# Substitutions at the interface of a nanobody and an HPt domain

The target, an HPt domain-containing protein from Rhodobacterales: MGQIYQICAGQAVAVGVDYEVIRNLKTAVGEAQYEEIAEAAAFNLADRLGRLERALREGDLTMTYRHALNICGVASQIGLVDVAKVASDVMTCTREGNMEGLSAVIGRLNRVAEASLFSVFELEA

The starting binder, a nanobody: DVQLQASGGGSVQAGGSLRLSCVASQNIFSTMNSGWYRQVPGSQRERVALILASIKLYAGSVEGRFTISRDNAKNSIYLQMNNLKPEDSAVYYCRASRGVSYWGQGTQVTVSS

The two are predicted to dock like this:
């Protein structure tokens, strides 16, 4: 929990998926409970990404920031460290009022989230 | 007790199309991860396409040829399969999951050369 908050608060984040986080979670709760947590987190992440894009389109920077914060937290919980990092960049761009950067980084967030979920669910390339 | 009913399989020549349907006995697809899986006898069941809220994911072998969709009003998900190949022959299963998994009974797809 404390490490998740540090990642969301702008700490530099490692590239990719942190399979050590995944292994530790599986060890702590067991395989069946892990699957429930991961599936719920994946649904939440995908739903929040849609809400984030809508908030940006409507110019609602408060909600853009809040959705990005939630995405960062959920992604960190299940080891999606690149998703968490890019979500943190969205938060930074929003606080700074950097509208050109914001559009670009949200596009990157969508791409990284899709690739990370593809990897976690082990779909063949 | 949720039940999924898969249908729409059949025999088709290579290059043809089929549309699979999966109807749930309750409105579950709006709140559960859902998808289509396939299995050839003697092999492990593999993921073909998933729908996670607004995100759709496809196995590389079907990318660009298959499309998953959801119709919440009909409690259904679908798999549109275009440009079918003999290697797509399998029993196709729909799944909905959120901790607990619900599986359809399967529908056979056979693609001939």
């Amino acid at each position: 929990m404390g490490q998740i908050y540090q990642i969301c608060a702008g700490q530099a984040v490692a590239v990719g998926v942190d399979y050590e986080v995944i292994r530790n979670l599986k060890t702590a709760v067991g395989e069946a409970q892990y699957e429930e947590i991961a599936e719920a987190a994946a649904f939440n992440l995908a739903d929040r990404l849609g809400r984030l894009e809508r908030a940006l389109r409507e110019g609602d920077l408060t909600m853009t920031y809040r959705h990005a914060l939630n995405i960062c937290g959920v992604a960190s919980q299940i080891g999606l460290v690149d998703v968490a990092k890019v979500a943190s960049d969205v938060m930074t761009c929003t606080r700074e009022g950097n509208m050109e950067g914001l559009s670009a980084v949200i596009g990157r967030l969508n791409r990284v989230a899709e690739a990370s979920l593809f990897s976690v669910f082990e779909l063949e390339a | 007790d949720v039940q999924l009913q898969a249908s729409g399989g059949g025999s088709v020549q290579a290059g043809g199309s089929l549309r699979l349907s999966c109807v749930a006995s309750q409105n579950i697809f709006s709140t559960m991860n859902s998808g289509w899986y396939r299995q050839v006898p003697g092999s492990q069941r593999e993921r073909v396409a998933l729908i996670l809220a607004s995100i759709k994911l496809y196995a590389g072998s079907v990318e660009g040829r298959f499309t998953i969709s959801r119709d919440n009003a009909k409690n259904s998900i679908y798999l549109q399969m275009n440009n079918l190949k003999p290697e797509d022959s399998a029993v196709y299963y729909c799944r909905a999951s959120r901790g607990v998994s619900y599986w359809g009974q399967g529908t056979q797809v056979t693609v001939s050369s």

The site is mostly helical. One stretch of the target presents acidic Glu39 and Asp47 alongside nonpolar Phe43 and Ala46, and another presents Leu117 and Phe121 before running into a C-terminal loop at Leu123. The binder meets Glu39 with CDR1 and CDR3, lays CDR2 across the nonpolar residues, and reaches the loop with its framework. Numbering is sequential along each chain and follows no antibody scheme. The structures and binding outcomes here are all predictions, with no measurements behind them.

## The CDR2 face and its neighbouring loops

In the first trial, L57Y in the binder is predicted to weaken binding sharply. Leu57, in CDR2, rests against the target's Leu117, whereas the tyrosine variant cannot be placed on the target with confidence. A rigid ring with a polar tip may be a poor fit where leucine meets leucine. The starting design remains the incumbent, meaning the best design so far, on which each trial is built.

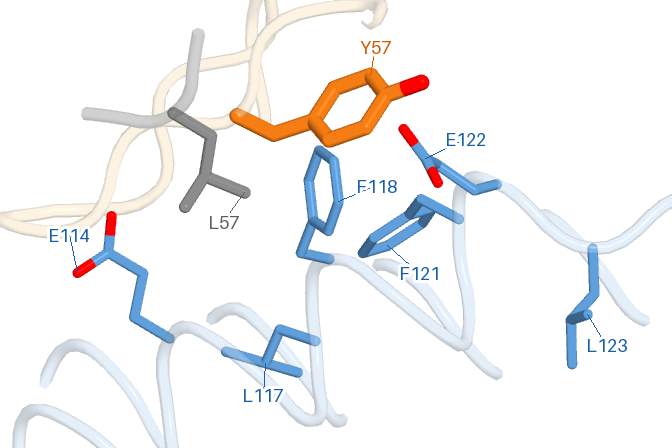
L57Y among target Glu114, Leu117, Phe118, Phe121 and Leu123, with the old side chain in gray, the new one in orange and the target's residues in blue. Dashes in these pictures mark polar contacts in a single prediction; only those that persist from model to model count as bonds in the text.

As a result of L57E+S97D+G99I, much of the predicted affinity is lost. Besides the Leu57 contact, this trial alters CDR3, where Ser97 and the backbone of Gly99 hydrogen-bond to the target's Glu39. No reliable complex emerges. Putting a charge against target Leu117, setting an acid beside Glu39 and stiffening a glycine position could each be costly, but their effects cannot be separated.

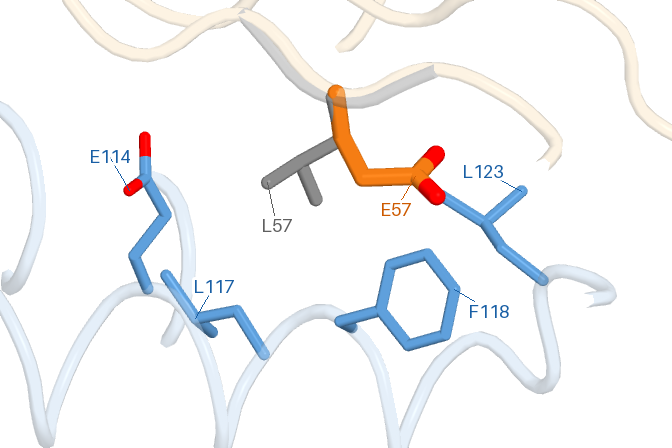
L57E near target Glu114, Leu117, Phe118 and Leu123, with the variant overlaid on the earlier design's pose.

With S30T+N33R+S54M installed, the nanobody is expected to be a far inferior binder. In the incumbent's CDR1, Ser30 only grazes target Phe43, while Asn33 lies against that ring and hydrogen-bonds to the backbone of Glu39. The binder's Ser54 bonds to the backbone of target Ala46. The variant has no well-defined binding mode. Arginine and methionine may be too long to replace short polar residues so near the helix, though neither is tested alone.

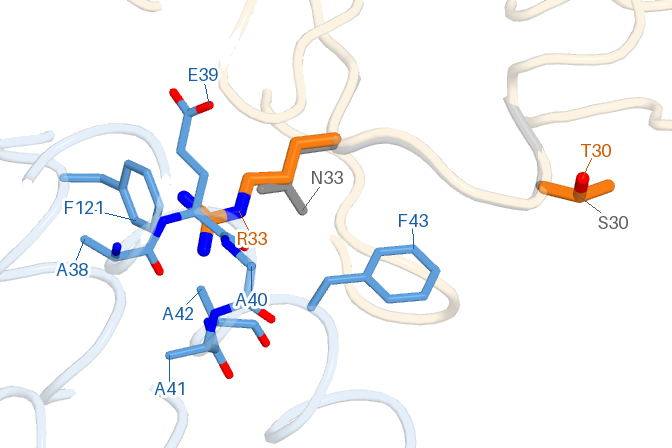
N33R and S30T near target Glu39, Ala42, Phe43 and Phe121, with the variant overlaid on the earlier design's pose.

Once S54H+Y58H+R98N is made, the modelled binder grips the target much more tightly than the incumbent does. His54 keeps the hydrogen bond to the backbone of target Ala46 and also packs against that residue. Binder position 58 only brushes target Phe118 and Leu123 before and after, and Asn98 gives up the faint contact that Arg98 has with target Glu39. A ring that both bonds and packs makes His54 an attractive explanation, but the credit belongs to the set. All three substitutions are carried forward in the new incumbent.

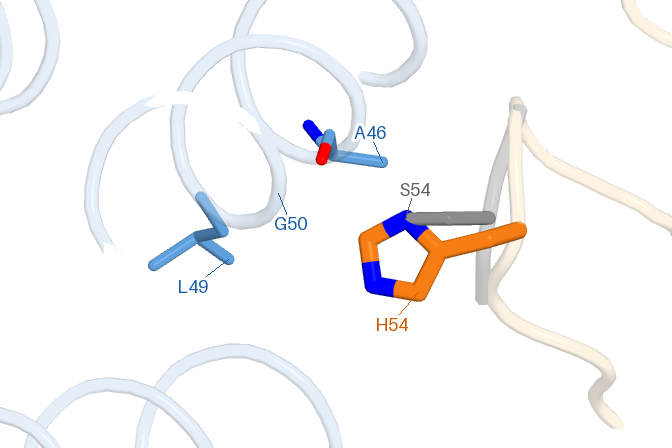
S54H beside target Ala46, Leu49 and Gly50.

## Around target Phe121 and Phe43

L50V+A53V+G99R in the binder greatly weakens computed binding. In CDR2, Leu50 lies against target Phe121, and Ala53 tucks in among target Phe43, Ala46 and Asp47. The binder's Gly99 by now only skims target Glu36. The variant yields no dependable structure of the complex. Valine could be too short at 50 and too bulky at 53, and an effect of the arginine cannot be excluded.

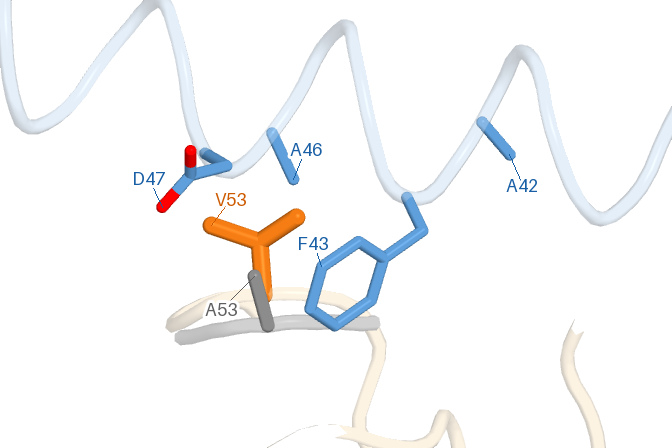
A53V among target Ala42, Phe43, Ala46 and Asp47, with the variant overlaid on the earlier design's pose.

As a result of L50T alone, predicted affinity falls steeply. Leucine offers a nonpolar surface to the ring of target Phe121, and with threonine the binder no longer settles into a convincing position. Threonine, like the valine in the previous trial, is shorter and branches next to the backbone, and it adds a hydroxyl. Position 50 probably needs leucine's reach and nonpolar character.

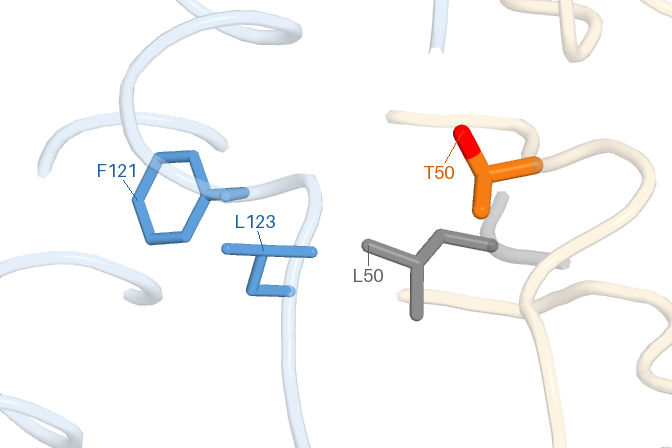
L50T beside target Phe121 and Leu123.

With T31R installed, the nanobody is predicted to be a roughly equivalent binder. Both threonine and arginine make only glancing contact with target Phe43. This CDR1 position seems to lie at the rim, where a long charged side chain can stay in solvent. The incumbent keeps Thr31.

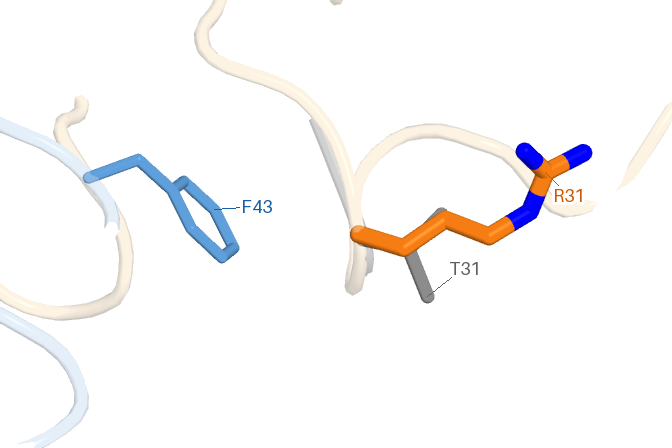
T31R beside target Phe43.

## The helix from target Glu39 to Asp47

Once N33Y+H58Y+R95S is made, the binder is expected to hold the target far more loosely than the incumbent does. The trial replaces Asn33, which bonds to the backbone of target Glu39, and CDR3's Arg95, which forms a salt bridge with the same glutamate. It also restores tyrosine at the peripheral position 58. No trustworthy arrangement results. Serine cannot supply arginine's charge and tyrosine is much larger than asparagine, so a weakened hold on Glu39 is plausible, though no single cause is isolated.

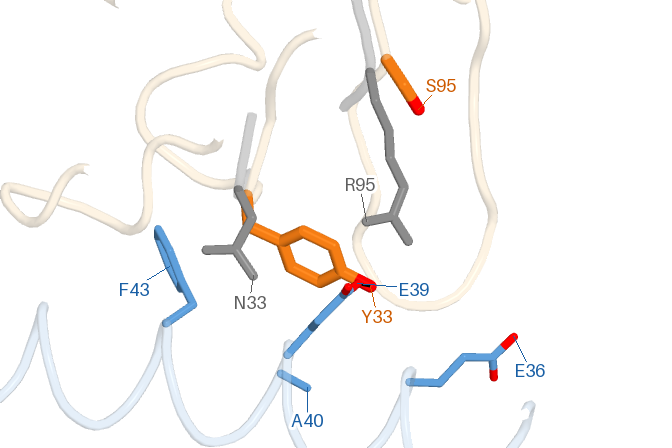
N33Y and R95S near target Glu36, Glu39, Ala40 and Phe43.

H54S+K56S+H58Y in the binder is predicted to weaken binding severely. Of these CDR2 residues, only His54 is closely engaged, through bonding and packing at target Ala46; Lys56 has no lasting contact and His58 is marginal. The variant's placement is uncertain. Losing the His54 ring may matter, yet the starting design forms a defined complex with Ser54 and Tyr58, so the contacts do not fully explain this result. K56S or the retained Asn98 could also be involved.

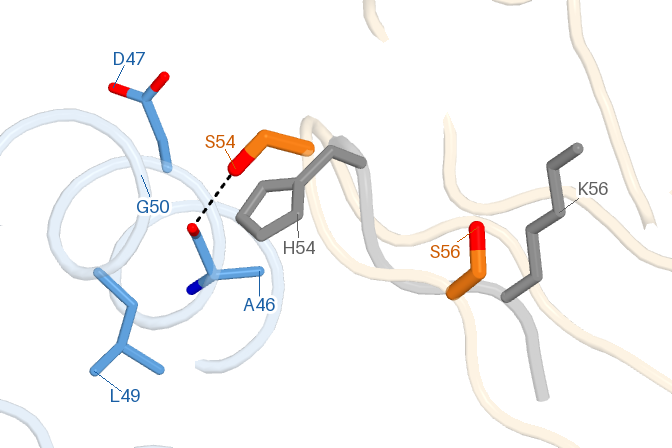
H54S and K56S near target Ala46, Asp47, Leu49 and Gly50.

As a result of S97V, computed affinity drops a long way. Valine has no hydroxyl to continue Ser97's hydrogen bond to target Glu39, and it leans on Phe43 as the binder shifts. The binder's Asn33 transfers its hydrogen bond from the backbone of Glu39 to that of Phe43, and its Tyr37 now bonds to and packs against Glu39. Meanwhile, target Phe121 loses both its backbone bond with binder Arg47 and its packing with Leu50. The serine apparently helps keep the whole interface in register.

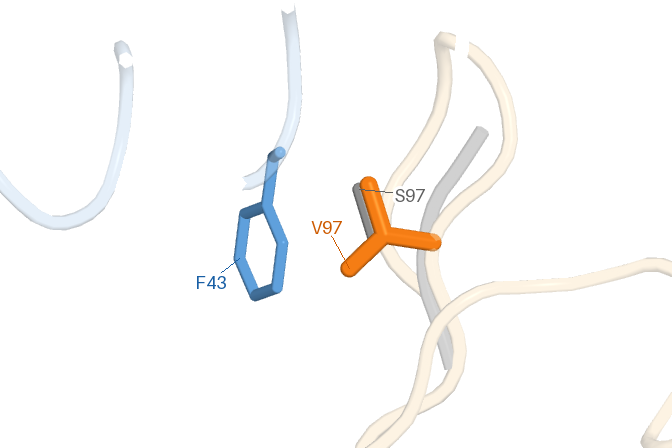
S97V beside target Phe43, with the old binder overlaid on the new pose.

With T31I installed, the design is modelled as about as good a binder as the incumbent. Isoleucine might seem a natural partner for target Phe43, but it merely brushes the ring, as threonine does. Together with T31R, this suggests that position 31 is too peripheral for its chemistry to matter much. Thr31 stays.

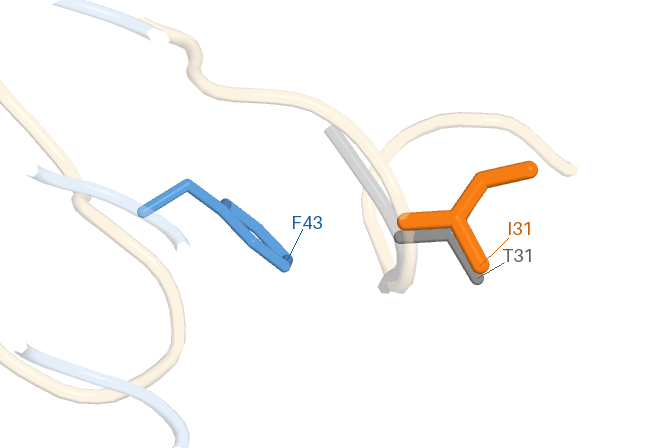
T31I beside target Phe43.

Once A53V+L57P+G99H is made, the predicted grip is looser than the incumbent's. Ala53 fits against target Phe43, Ala46 and Asp47, Leu57 against Leu117 and Leu123, and Gly99 skims Glu36, but none of their replacements stays in contact. The binder moves so that its Tyr37 and Arg47 engage target Glu39, the latter by a salt bridge. In exchange, Asn33 loses its bond to the Glu39 backbone, Arg47 its bond to the Phe121 backbone, and binder Leu52 its packing against Phe121. Proline may distort CDR2 or valine may crowd the helix, but the trial cannot apportion blame.

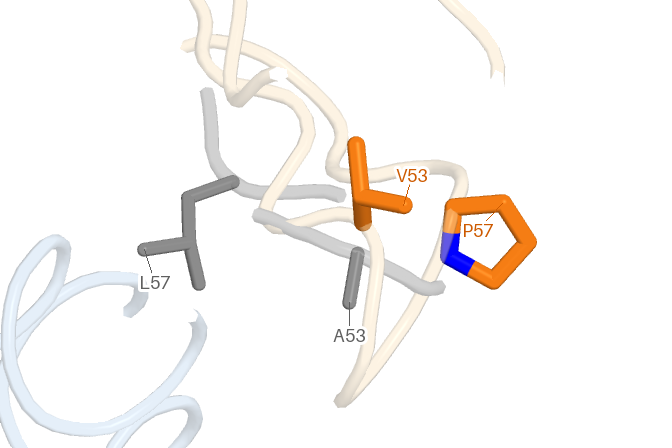
L57P and A53V, with the old binder overlaid on the new pose and no target residue near enough to be drawn.

## Between the helices and at the CDR3 edge

L52I in the binder is predicted to strengthen binding greatly. Leu52, in CDR2, contacts target Leu117 and Phe121. Ile52 keeps Phe121 and trades Leu117 for Ala42 and Phe43, so it touches both helical stretches. Farther off, the binder's framework Ser61 gains a backbone-to-backbone hydrogen bond with target Ala125. Since the two side chains are isomers, the benefit probably comes from shape, with the branch nearer the backbone fitting this space better. The Ile52 design becomes the incumbent.

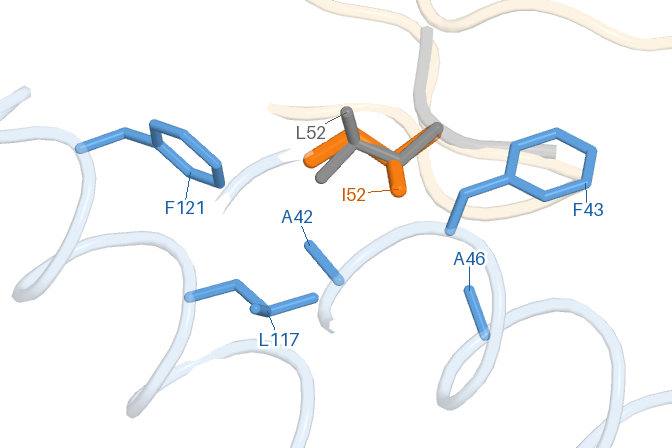
L52I among target Ala42, Phe43, Ala46, Leu117 and Phe121.

As a result of H54P, a great deal of predicted affinity is lost. In this incumbent, His54 hydrogen-bonds to the backbone of target Ala46 and rests against Leu49. The proline variant finds no clear way to sit on the target. Proline cannot donate a hydrogen bond and restricts the backbone, so it likely removes that bond and may reshape the loop too.

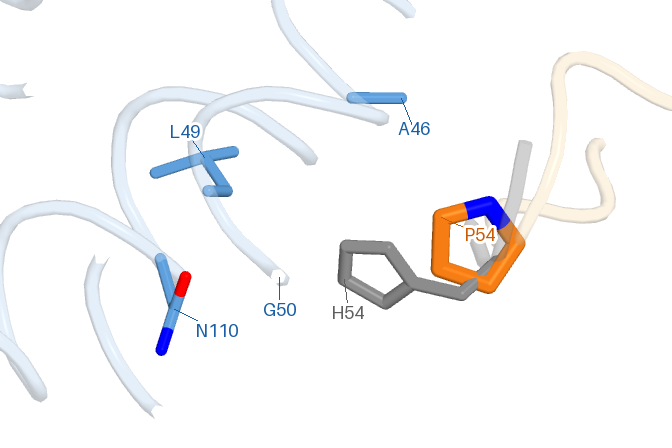
H54P near target Ala46, Leu49, Gly50 and Asn110.

With G99S installed, the nanobody is expected to bind about equally well. Serine, like glycine, has only a passing contact with target Glu36. There appears to be room for a small side chain at this edge of CDR3, but nothing for it to gain, and Gly99 is retained.

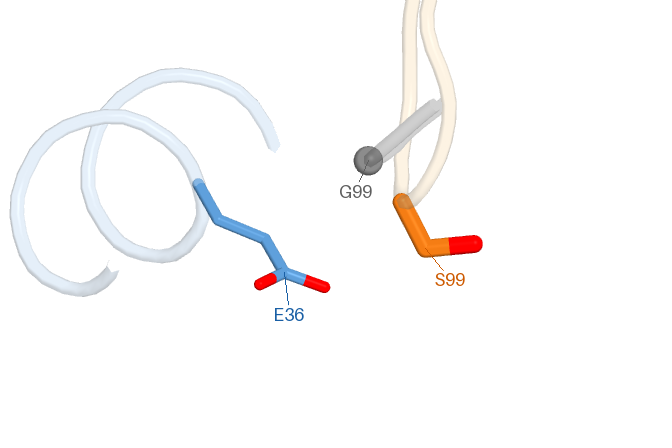
G99S beside target Glu36.

Once I55Y is made, the modelled binder holds the target much more loosely than the incumbent does. Ile55, in CDR2, sits against target Ala46. Tyrosine keeps that contact, reaches target Glu114 and Leu117, and hydrogen-bonds to Asn110. However, binder Ala53 comes away from target Asp47, and binder Ser61 loses its backbone-to-backbone bond with Ala125. The large ring may act as a wedge, adding local contacts at the expense of the overall fit.

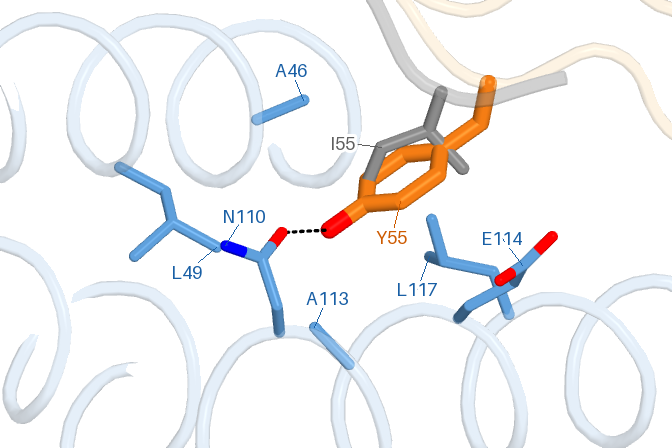
I55Y among target Ala46, Leu49, Asn110, Glu114 and Leu117.

## The interface as a whole

The best design carries L52I+S54H+Y58H+R98N and is predicted to bind far better than the start, with a confidently modelled interface.

Its sequence: DVQLQASGGGSVQAGGSLRLSCVASQNIFSTMNSGWYRQVPGSQRERVALIIAHIKLHAGSVEGRFTISRDNAKNSIYLQMNNLKPEDSAVYYCRASNGVSYWGQGTQVTVSS

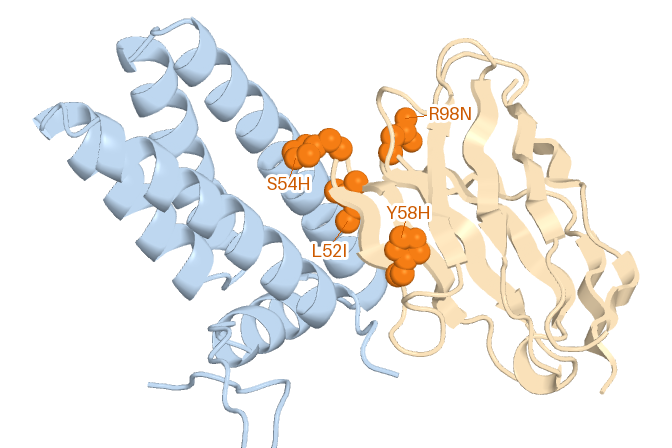
The whole final complex, with the target in pale blue, the binder in pale orange and the side chains that differ from the start as orange spheres.

The predictions favor a closely fitted, nonpolar CDR2: Leu50 against target Phe121, Ile52 spanning Ala42, Phe43 and Phe121, a small Ala53 and an aliphatic Ile55 at Ala46, and Leu57 against Glu114, Leu117 and Leu123. At binder position 54 they favor a residue that can both hydrogen-bond and pack, as histidine does, although the evidence for His54 over serine, like that for Ala53, comes from combined substitutions.

Around that core, the favored binder anchors target Glu39 with a positive charge at Arg95, a hydroxyl at Ser97 and a short amide at Asn33; of these, only Ser97 is tested alone. Its framework Arg47 pairs with target Glu35 and bonds to the Phe121 backbone, while its Gly60 and Ser61 hold the target's tail through backbone hydrogen bonds.

Binder position 31 tolerates arginine or isoleucine, and 99 tolerates serine, without predicted gain. The predictions argue against a short polar residue at 50, proline at 54, tyrosine at 55 or 57, and trading the hydroxyl at 97 for a nonpolar side chain.